A binder to this site on CSON002121, a protein from Culicoides sonorensis, has to accommodate greasy and charged side chains at once. A loop presents an arginine next to a leucine and a valine, while the neighboring helices mix hydrocarbon with polar groups. Our binder is a nanobody, and both chains are numbered sequentially. All structures and binding effects here are computed, not measured.

Target: MFTSHLFTPEINDVRFNIRVLGMTDSYFIYIGQSECEIFDSLALAMKVPSNNEVVKTTIIESGDSTAEDIAFKLTKKLGKPVYLSCSGIEDRLVIQPGVINYIFNEVVPKLT

Starting nanobody: EVQLVESGGGLVQAGGSLRLSCVASGITSFENPNAWYRQPPGNERDWVATIDDSEIAYADSVKGRFTVSRDNAKNTLYLQMNSLEPEDTATYYCWDWDDIIWGQGTLVTVSS

This is the structural model for those sequences.
């Protein structure tokens, strides 16, 4: 069974789409600005069965580690593999903290 | 387990100053980004400031009045608040992106 969620928060006067596809044993999450969704990054994070450490890997290189870092944190919280793509959130000072806070306080509780 | 403890809040008259501290314990980095948020009574949390390495950003409402800084040797994040206004009344929270945690908050009340 697949589940689908769409969240459309406004963070620092910018509207985002956060699209979540719940799959049997994993999540796919897309984060982008509502007016210009671009798919130019993809990361996977998952737990290593032998020691429960979370590892992350790049599937589509974007020039920074934003997608990898978010996927890592989400897998630690959710306990499942997370595929994550993001665009338009490279501003680590103003945009990212607000987006991450929204995901963990508003999105994650709806997935568990 | 990582914990964040904010301190330094209190009652202050308009025009006054306060310095908030956020001390991290456990295995934490206080690495980038680190941020301050505030929650006015009856409202949602608003972003105040972020520090990422040597780069710093502030919300427009606090620019020129607030200064964020960090002492990595003490695992402490600071917020120096000058020229306080009644609108600054809120519970102030620090945020650690790497561990996805909030502190308990410290209340700042600015009287006219």
């Amino acid at each position: 069974m697949f589940t689908s969620h769409l969240f459309t928060p406004e963070i620092n006067d910018v509207r985002f789409n956060i699209r979540v596809l719940g799959m049997t044993d994993s999540y796919f999450i897309y984060i982008g600005q509502s007016e210009c969704e671009i798919f130019d990054s993809l990361a996977l994070a998952m737990k290593v069965p032998s020691n429960n450490e979370v590892v992350k890997t790049t599937i589509i290189e974007s020039g920074d580690s934003t997608a990898e870092d978010i996927a890592f944190k989400l897998t630690k919280k959710l306990g499942k593999p997370v595929y994550l793509s993001c665009s338009g959130i490279e501003d680590r000072l103003v945009i990212q903290p607000g987006v991450i806070n929204y995901i963990f306080n508003e999105v994650v509780p709806k997935l568990t | 387990e990582v914990q964040l403890v904010e301190s330094g809040g209190g009652l202050v008259q308009a025009g006054g100053s306060l310095r908030l501290s956020c001390v991290a314990s456990g295995i934490t980095s206080f690495e980038n980004p680190n941020a301050w948020y505030r929650q006015p009574p009856g409202n949602e949390r608003d972003w105040v400031a972020t520090i990422d390495d040597s780069e710093i950003a502030y919300a427009d409402s606090v620019k020129g009045r607030f200064t964020v800084s960090r002492d990595n040797a003490k695992n402490t994040l600071y917020l120096q608040m000058n020229s306080l206004e009644p609108e600054d009344t809120a519970t102030y929270y620090c945020w650690d992106w790497d561990d996805i945690i909030w502190g308990q908050g410290t209340l700042v009340t600015v009287s006219s």

We begin with E55F in CDR2, where the glutamate lies against target L93. Binding is predicted to get worse, and the variant finds no reliable docking arrangement. A ring might seem a natural partner for leucine, but this position may need a flexible side chain with a polar tip.

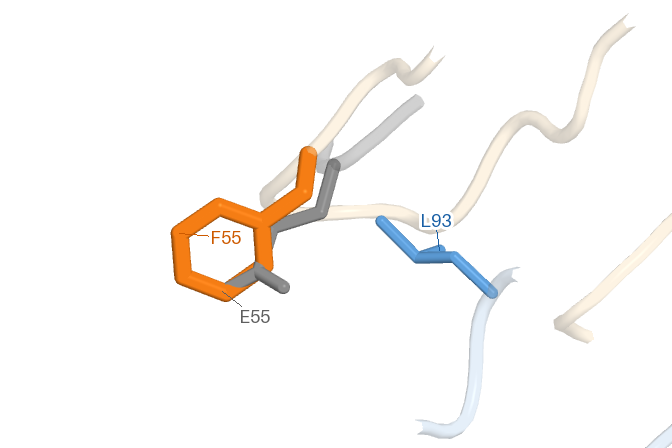
E55F beside target L93, with the old side chain gray, the new one orange and target residues blue. Dashes in these pictures mark polar contacts in a single prediction; a bond that most other predictions lack is treated as absent in the text.

The next variant combines P33V, I51L, D52S and D98P. Binder P33 grazes target R92 and P97, I51 grazes L93, D52 pairs with R92 and touches L93, and D98 pairs with K73. It should bind less tightly than the parent sequence, and its placement is uncertain. Removing both salt-bridging carboxylates could be costly, though the four replacements cannot be separated.

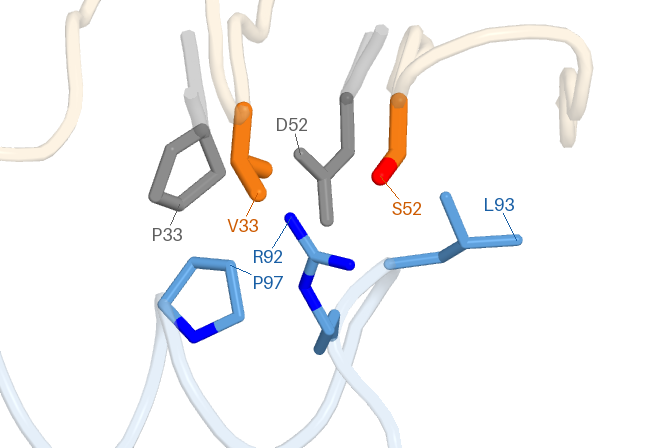
D52S and P33V with target R92, L93 and P97.

I100W enlarges a CDR3 residue that rests on target K73 and F104. This variant is predicted to bind about as well. The indole also reaches the target's own I100, but binder W97 leaves K73 and binder Y37 loses its hydrogen bond to the target G98 backbone. The gains and losses plausibly cancel.

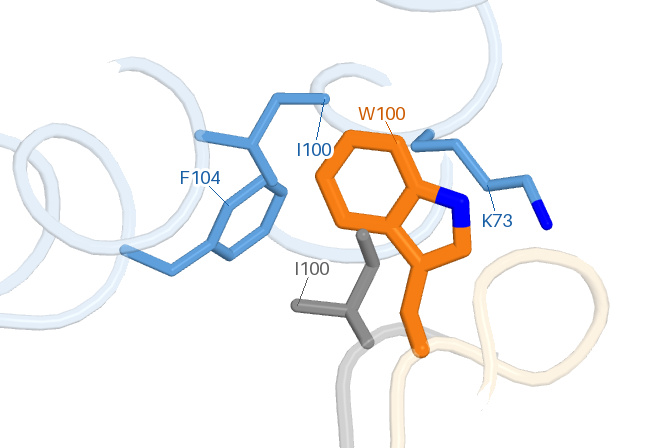
I100W with target K73, I100 and F104.

T50S, D52F and E55K alter three CDR2 residues touching target L93, with T50 also hydrogen-bonding to its backbone and D52 pairing with R92. Here, computed binding stays about where it was. Serine keeps the hydrogen bond, lysine still meets L93, and phenylalanine lies against R92, while binder W95 loses target I100. The salt bridge seems dispensable in this combination, perhaps because an aromatic face also suits arginine.

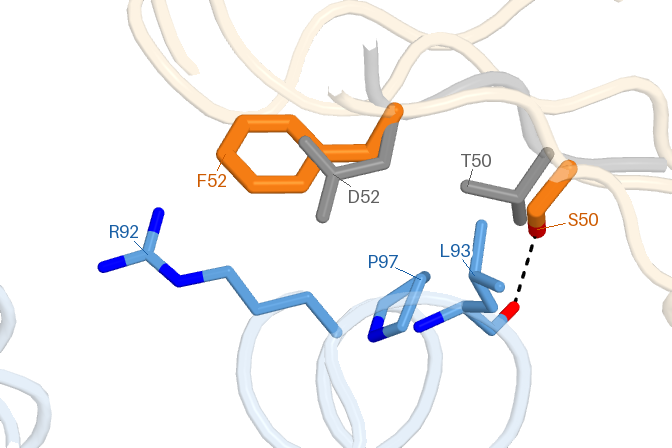
T50S and D52F with target R92, L93 and P97.

P33L replaces the CDR1 proline that only brushes target R92 and P97. The variant should bind far more tightly, and it becomes the parent sequence. Leucine packs against R92, and the interface adjusts around it. Binder W95 gains a hydrogen bond to target N101, while binder W97 meets Q96 and bonds to K73 through its backbone. Binder Y37 gives up its bonds to the target backbone. Leucine's reach probably lets it cover the arginine and helps CDR3 settle against the helices.

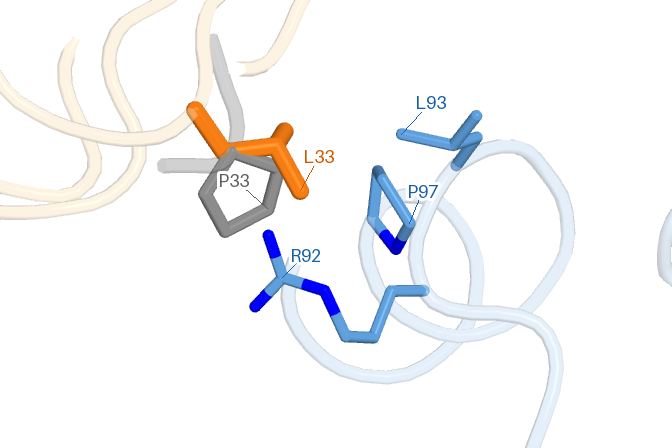
P33L with target R92, L93 and P97.

Next come E55R, W97Y, D99Y and I100V. Binder E55 now hardly reaches target L93, and D99 has no lasting contact. Binder W97 lies on target K73, Q96 and I100, and binder I100 on target K73, I100 and F104. The variant is predicted to bind better, so all four carry forward.

Tyrosine 97 keeps the backbone bond to K73 and adds a hydrogen bond to target D69. Valine keeps the isoleucine's partners, R55 packs on L93 despite the like charge of nearby R92, and Y99 makes no steady contact. Binder W95 loses target I100, and D98 loses a backbone bond to K73. The tyrosine hydroxyl at 97 is an attractive explanation, but it is not isolated.

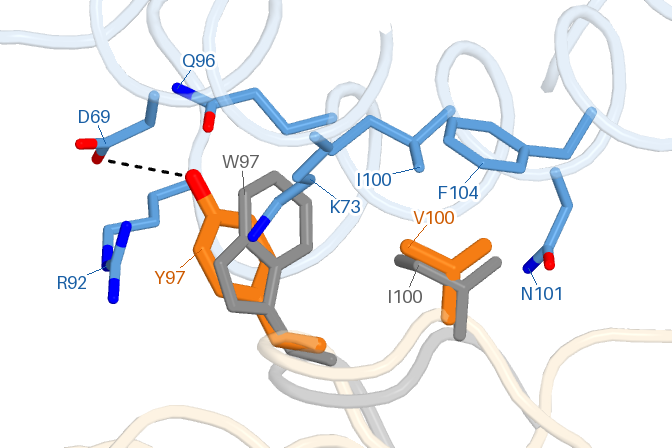
W97Y and I100V with target D69, K73, R92, Q96, I100, N101 and F104.

Now take T50R, R55I, W95F and V100G. Binder T50 and R55 contact target L93, W95 rests on P97 and bonds to N101, and V100 lies on target K73, I100 and F104. Predicted binding gets much worse, with no dependable complex. Phenylalanine lacks the indole NH, glycine offers no side chain for packing, and arginine may crowd the loop. Any of these could contribute.

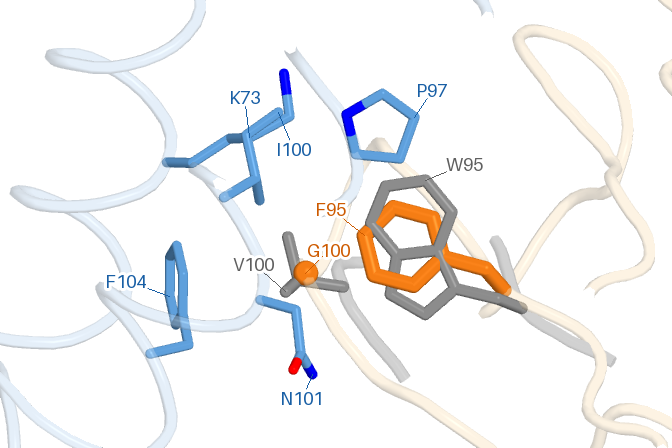
V100G and W95F with target K73, P97, I100, N101 and F104.

D52E lengthens the acid that pairs with target R92 and touches L93. It should bind as well as the parent sequence, and it is not retained. Glutamate keeps the salt bridge but leaves L93, while binder Y97 gains a hydrogen bond to R92. The arginine apparently accommodates either length.

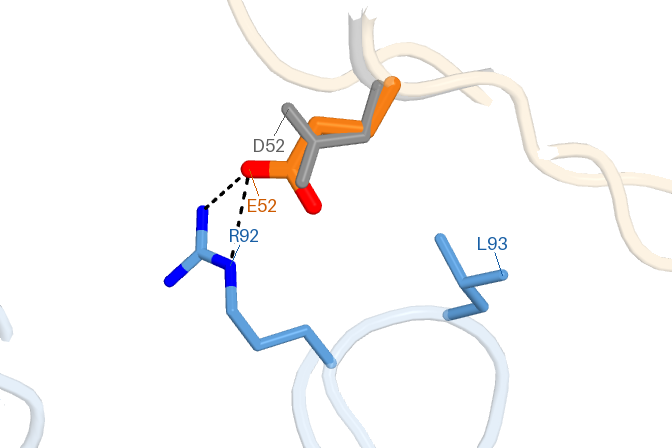
D52E with target R92 and L93.

L33G, I56F and D98G change the leucine on target R92 and two residues that merely skim L93 and K73, respectively. The variant is expected to bind far worse and has no well-defined placement. Losing the leucine is the natural suspect, although two new glycines could also loosen the loops.

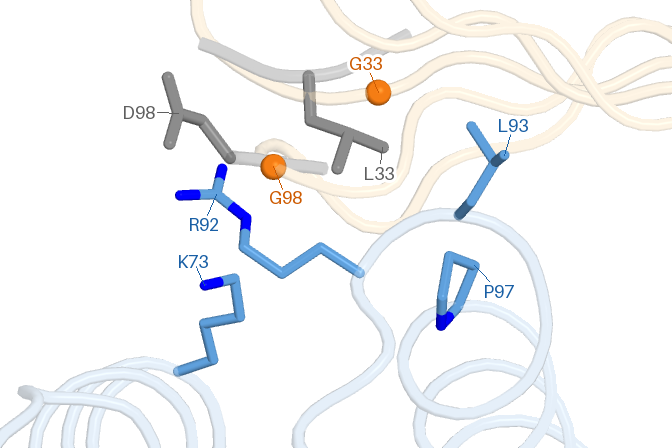
L33G and D98G with target K73, R92, L93 and P97.

L33V, D52G and R55Y all alter neighbors of target R92, the latter two also touching L93. Modelled binding falls sharply, and no convincing complex forms. Shorter side chains at 33 and 52 may leave the arginine uncovered, and a ring at 55 was already unfavorable with E55F.

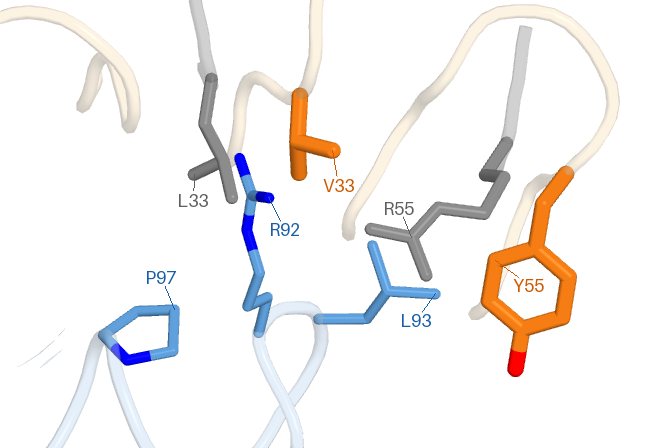
L33V and R55Y with target R92, L93 and P97.

Another variant carries T50Y, R55I, Y97E and D98G. Binder T50 and R55 sit on target L93, Y97 bonds to D69 and K73 and covers target I100, and D98 skims K73. It should bind much less tightly than the parent sequence, and its docking is unresolved. Among several possible causes, glutamate removes the ring and could bring a negative charge near D69.

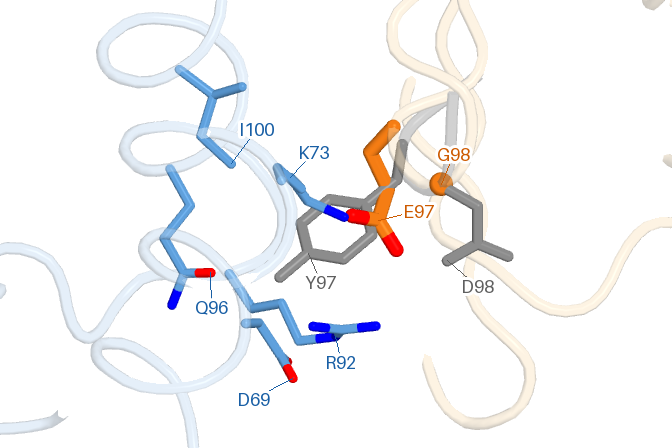
Y97E and D98G, with the variant laid onto the earlier design's pose, beside target D69, K73, R92, Q96 and I100.

L33F, T50P, D52T and Y97H change the residues holding target R92 and L93, along with the tyrosine spanning target D69, K73 and I100. This variant is predicted to bind far worse, again without a trustworthy arrangement. Proline cannot supply threonine's hydroxyl and may distort the strand, but the blame could lie with any of the four.

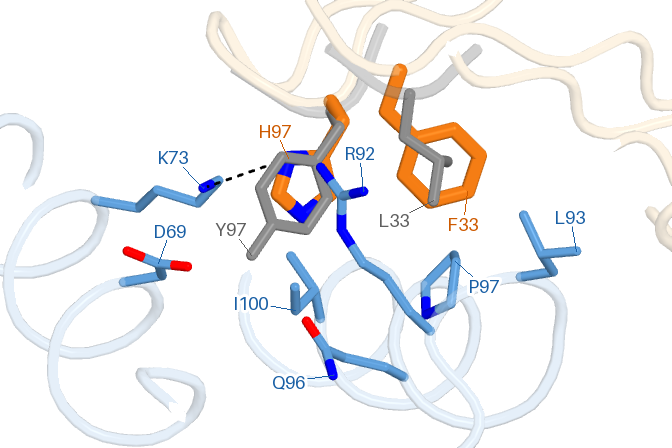
Y97H and L33F with target D69, K73, R92, L93, Q96, P97 and I100.

L33D puts an acid in place of the leucine lying on target R92. With this replacement, predicted binding gets much worse, and the model cannot place the binder with confidence. One might have expected a salt bridge, but the result suggests that position 33 needs nonpolar packing more than an opposite charge.

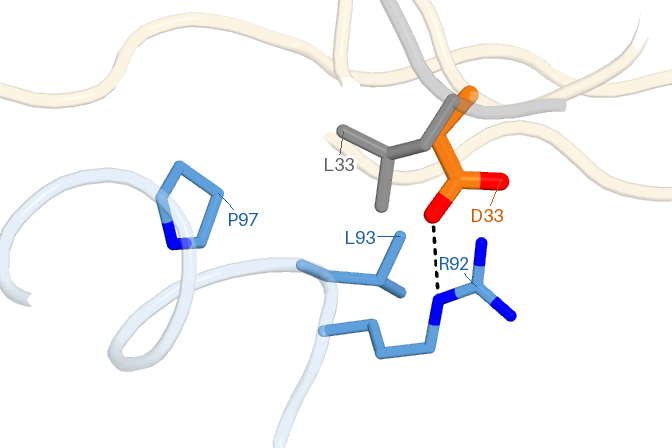
L33D with target R92, L93 and P97.

S29I, D52E and D53G combine two positions lacking steady target contact with the acid that meets R92 and L93. The variant should bind more tightly, and it becomes the parent sequence. E52 keeps the salt bridge, and binder Y97 trades its hydrogen bond to target D69 for bonds to R92 and Q96. Binder N32 loses a bond to R92. Since D52E alone made little difference, I29 or G53 probably contributes, perhaps through loop shape. Neither holds a contact with the target, so the contacts leave the gain unexplained.

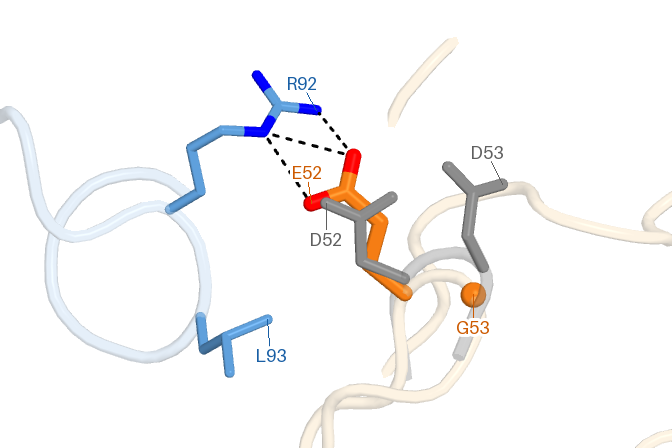
D52E and D53G with target R92 and L93.

Y97K replaces the ring that lies on target K73 and I100 and hydrogen-bonds to K73, R92 and Q96. The variant is predicted to bind far worse. Lysine still reaches target Q96 and I100, but it loses K73 and brings positive charge close to R92. Binder L33 also slips from R92 onto L93 and P97. Repulsion and the missing ring likely both matter.

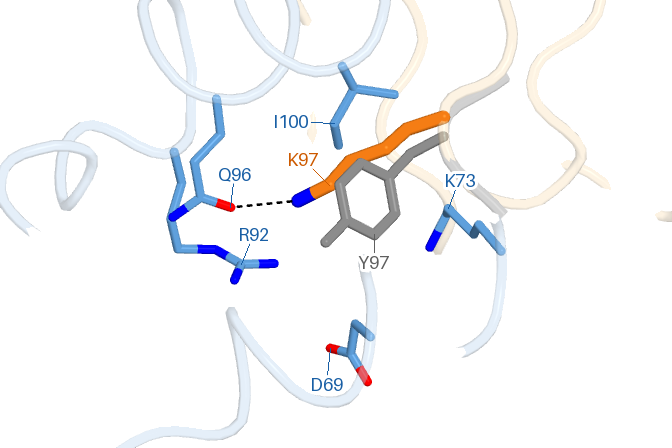
Y97K with target D69, K73, R92, Q96 and I100.

L33Y, Y97L and V100I change the leucine on target R92, that same tyrosine, and the valine on target K73, I100 and F104. Computed binding drops steeply, leaving no credible docked structure. Isoleucine served at binder position 100 earlier, so suspicion falls on the extra bulk at 33 or the loss of the ring and hydroxyl at 97.

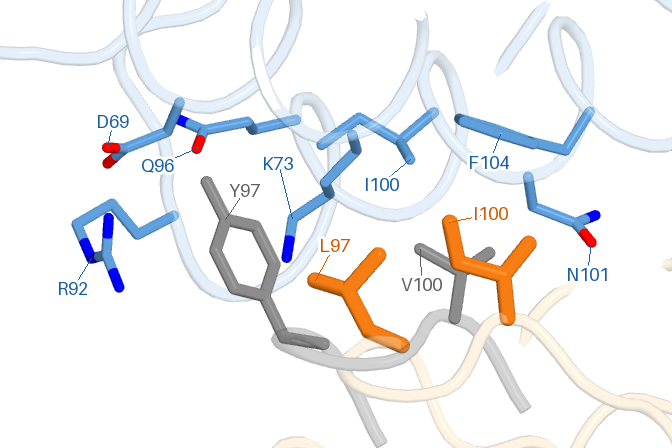
Y97L and V100I with target D69, K73, R92, Q96, I100, N101 and F104.

The best design overall carries S29I, P33L, D52E, D53G, E55R, W97Y, D99Y and I100V. It has a confidently modelled interface and is predicted to bind far better than the starting nanobody.

Final nanobody: EVQLVESGGGLVQAGGSLRLSCVASGITIFENLNAWYRQPPGNERDWVATIEGSRIAYADSVKGRFTVSRDNAKNTLYLQMNSLEPEDTATYYCWDYDYVIWGQGTLVTVSS

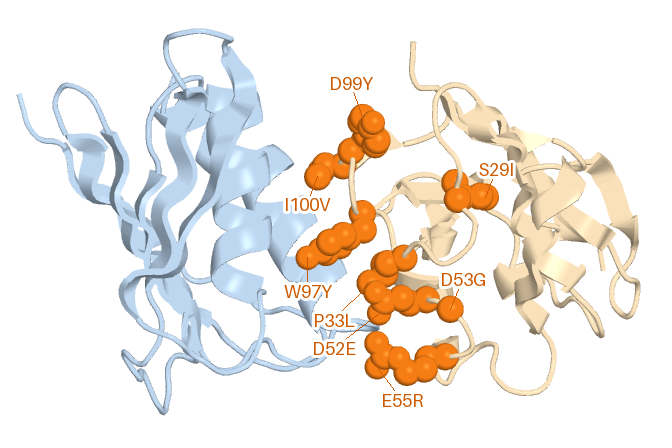
The whole final complex, with the target pale blue, the binder pale orange and side chains that differ from the start as orange spheres.

Against the target loop, the predictions favor leucine at binder position 33 to cover R92, with an acid at 52 as a suitable, though apparently not obligatory, partner. They favor a small hydroxyl side chain at 50 for the L93 backbone and a long, polar-tipped one at 55. Binder A57 and W47 supply packing on target L93 and V94.

Against the helices, they favor an aromatic residue at binder position 97, with tyrosine able to pack on target K73 and I100 while bonding to R92 and Q96. Binder position 100 takes hydrophobic side chains of various sizes against target F104, and binder W95, Y37 and W102 gather around target N101.

The clearest things to avoid are aspartate at 33, phenylalanine at 55 and lysine at 97. Glycine at contact positions and large residues or proline at 50 also accompany poor predictions, but were tried only alongside other replacements.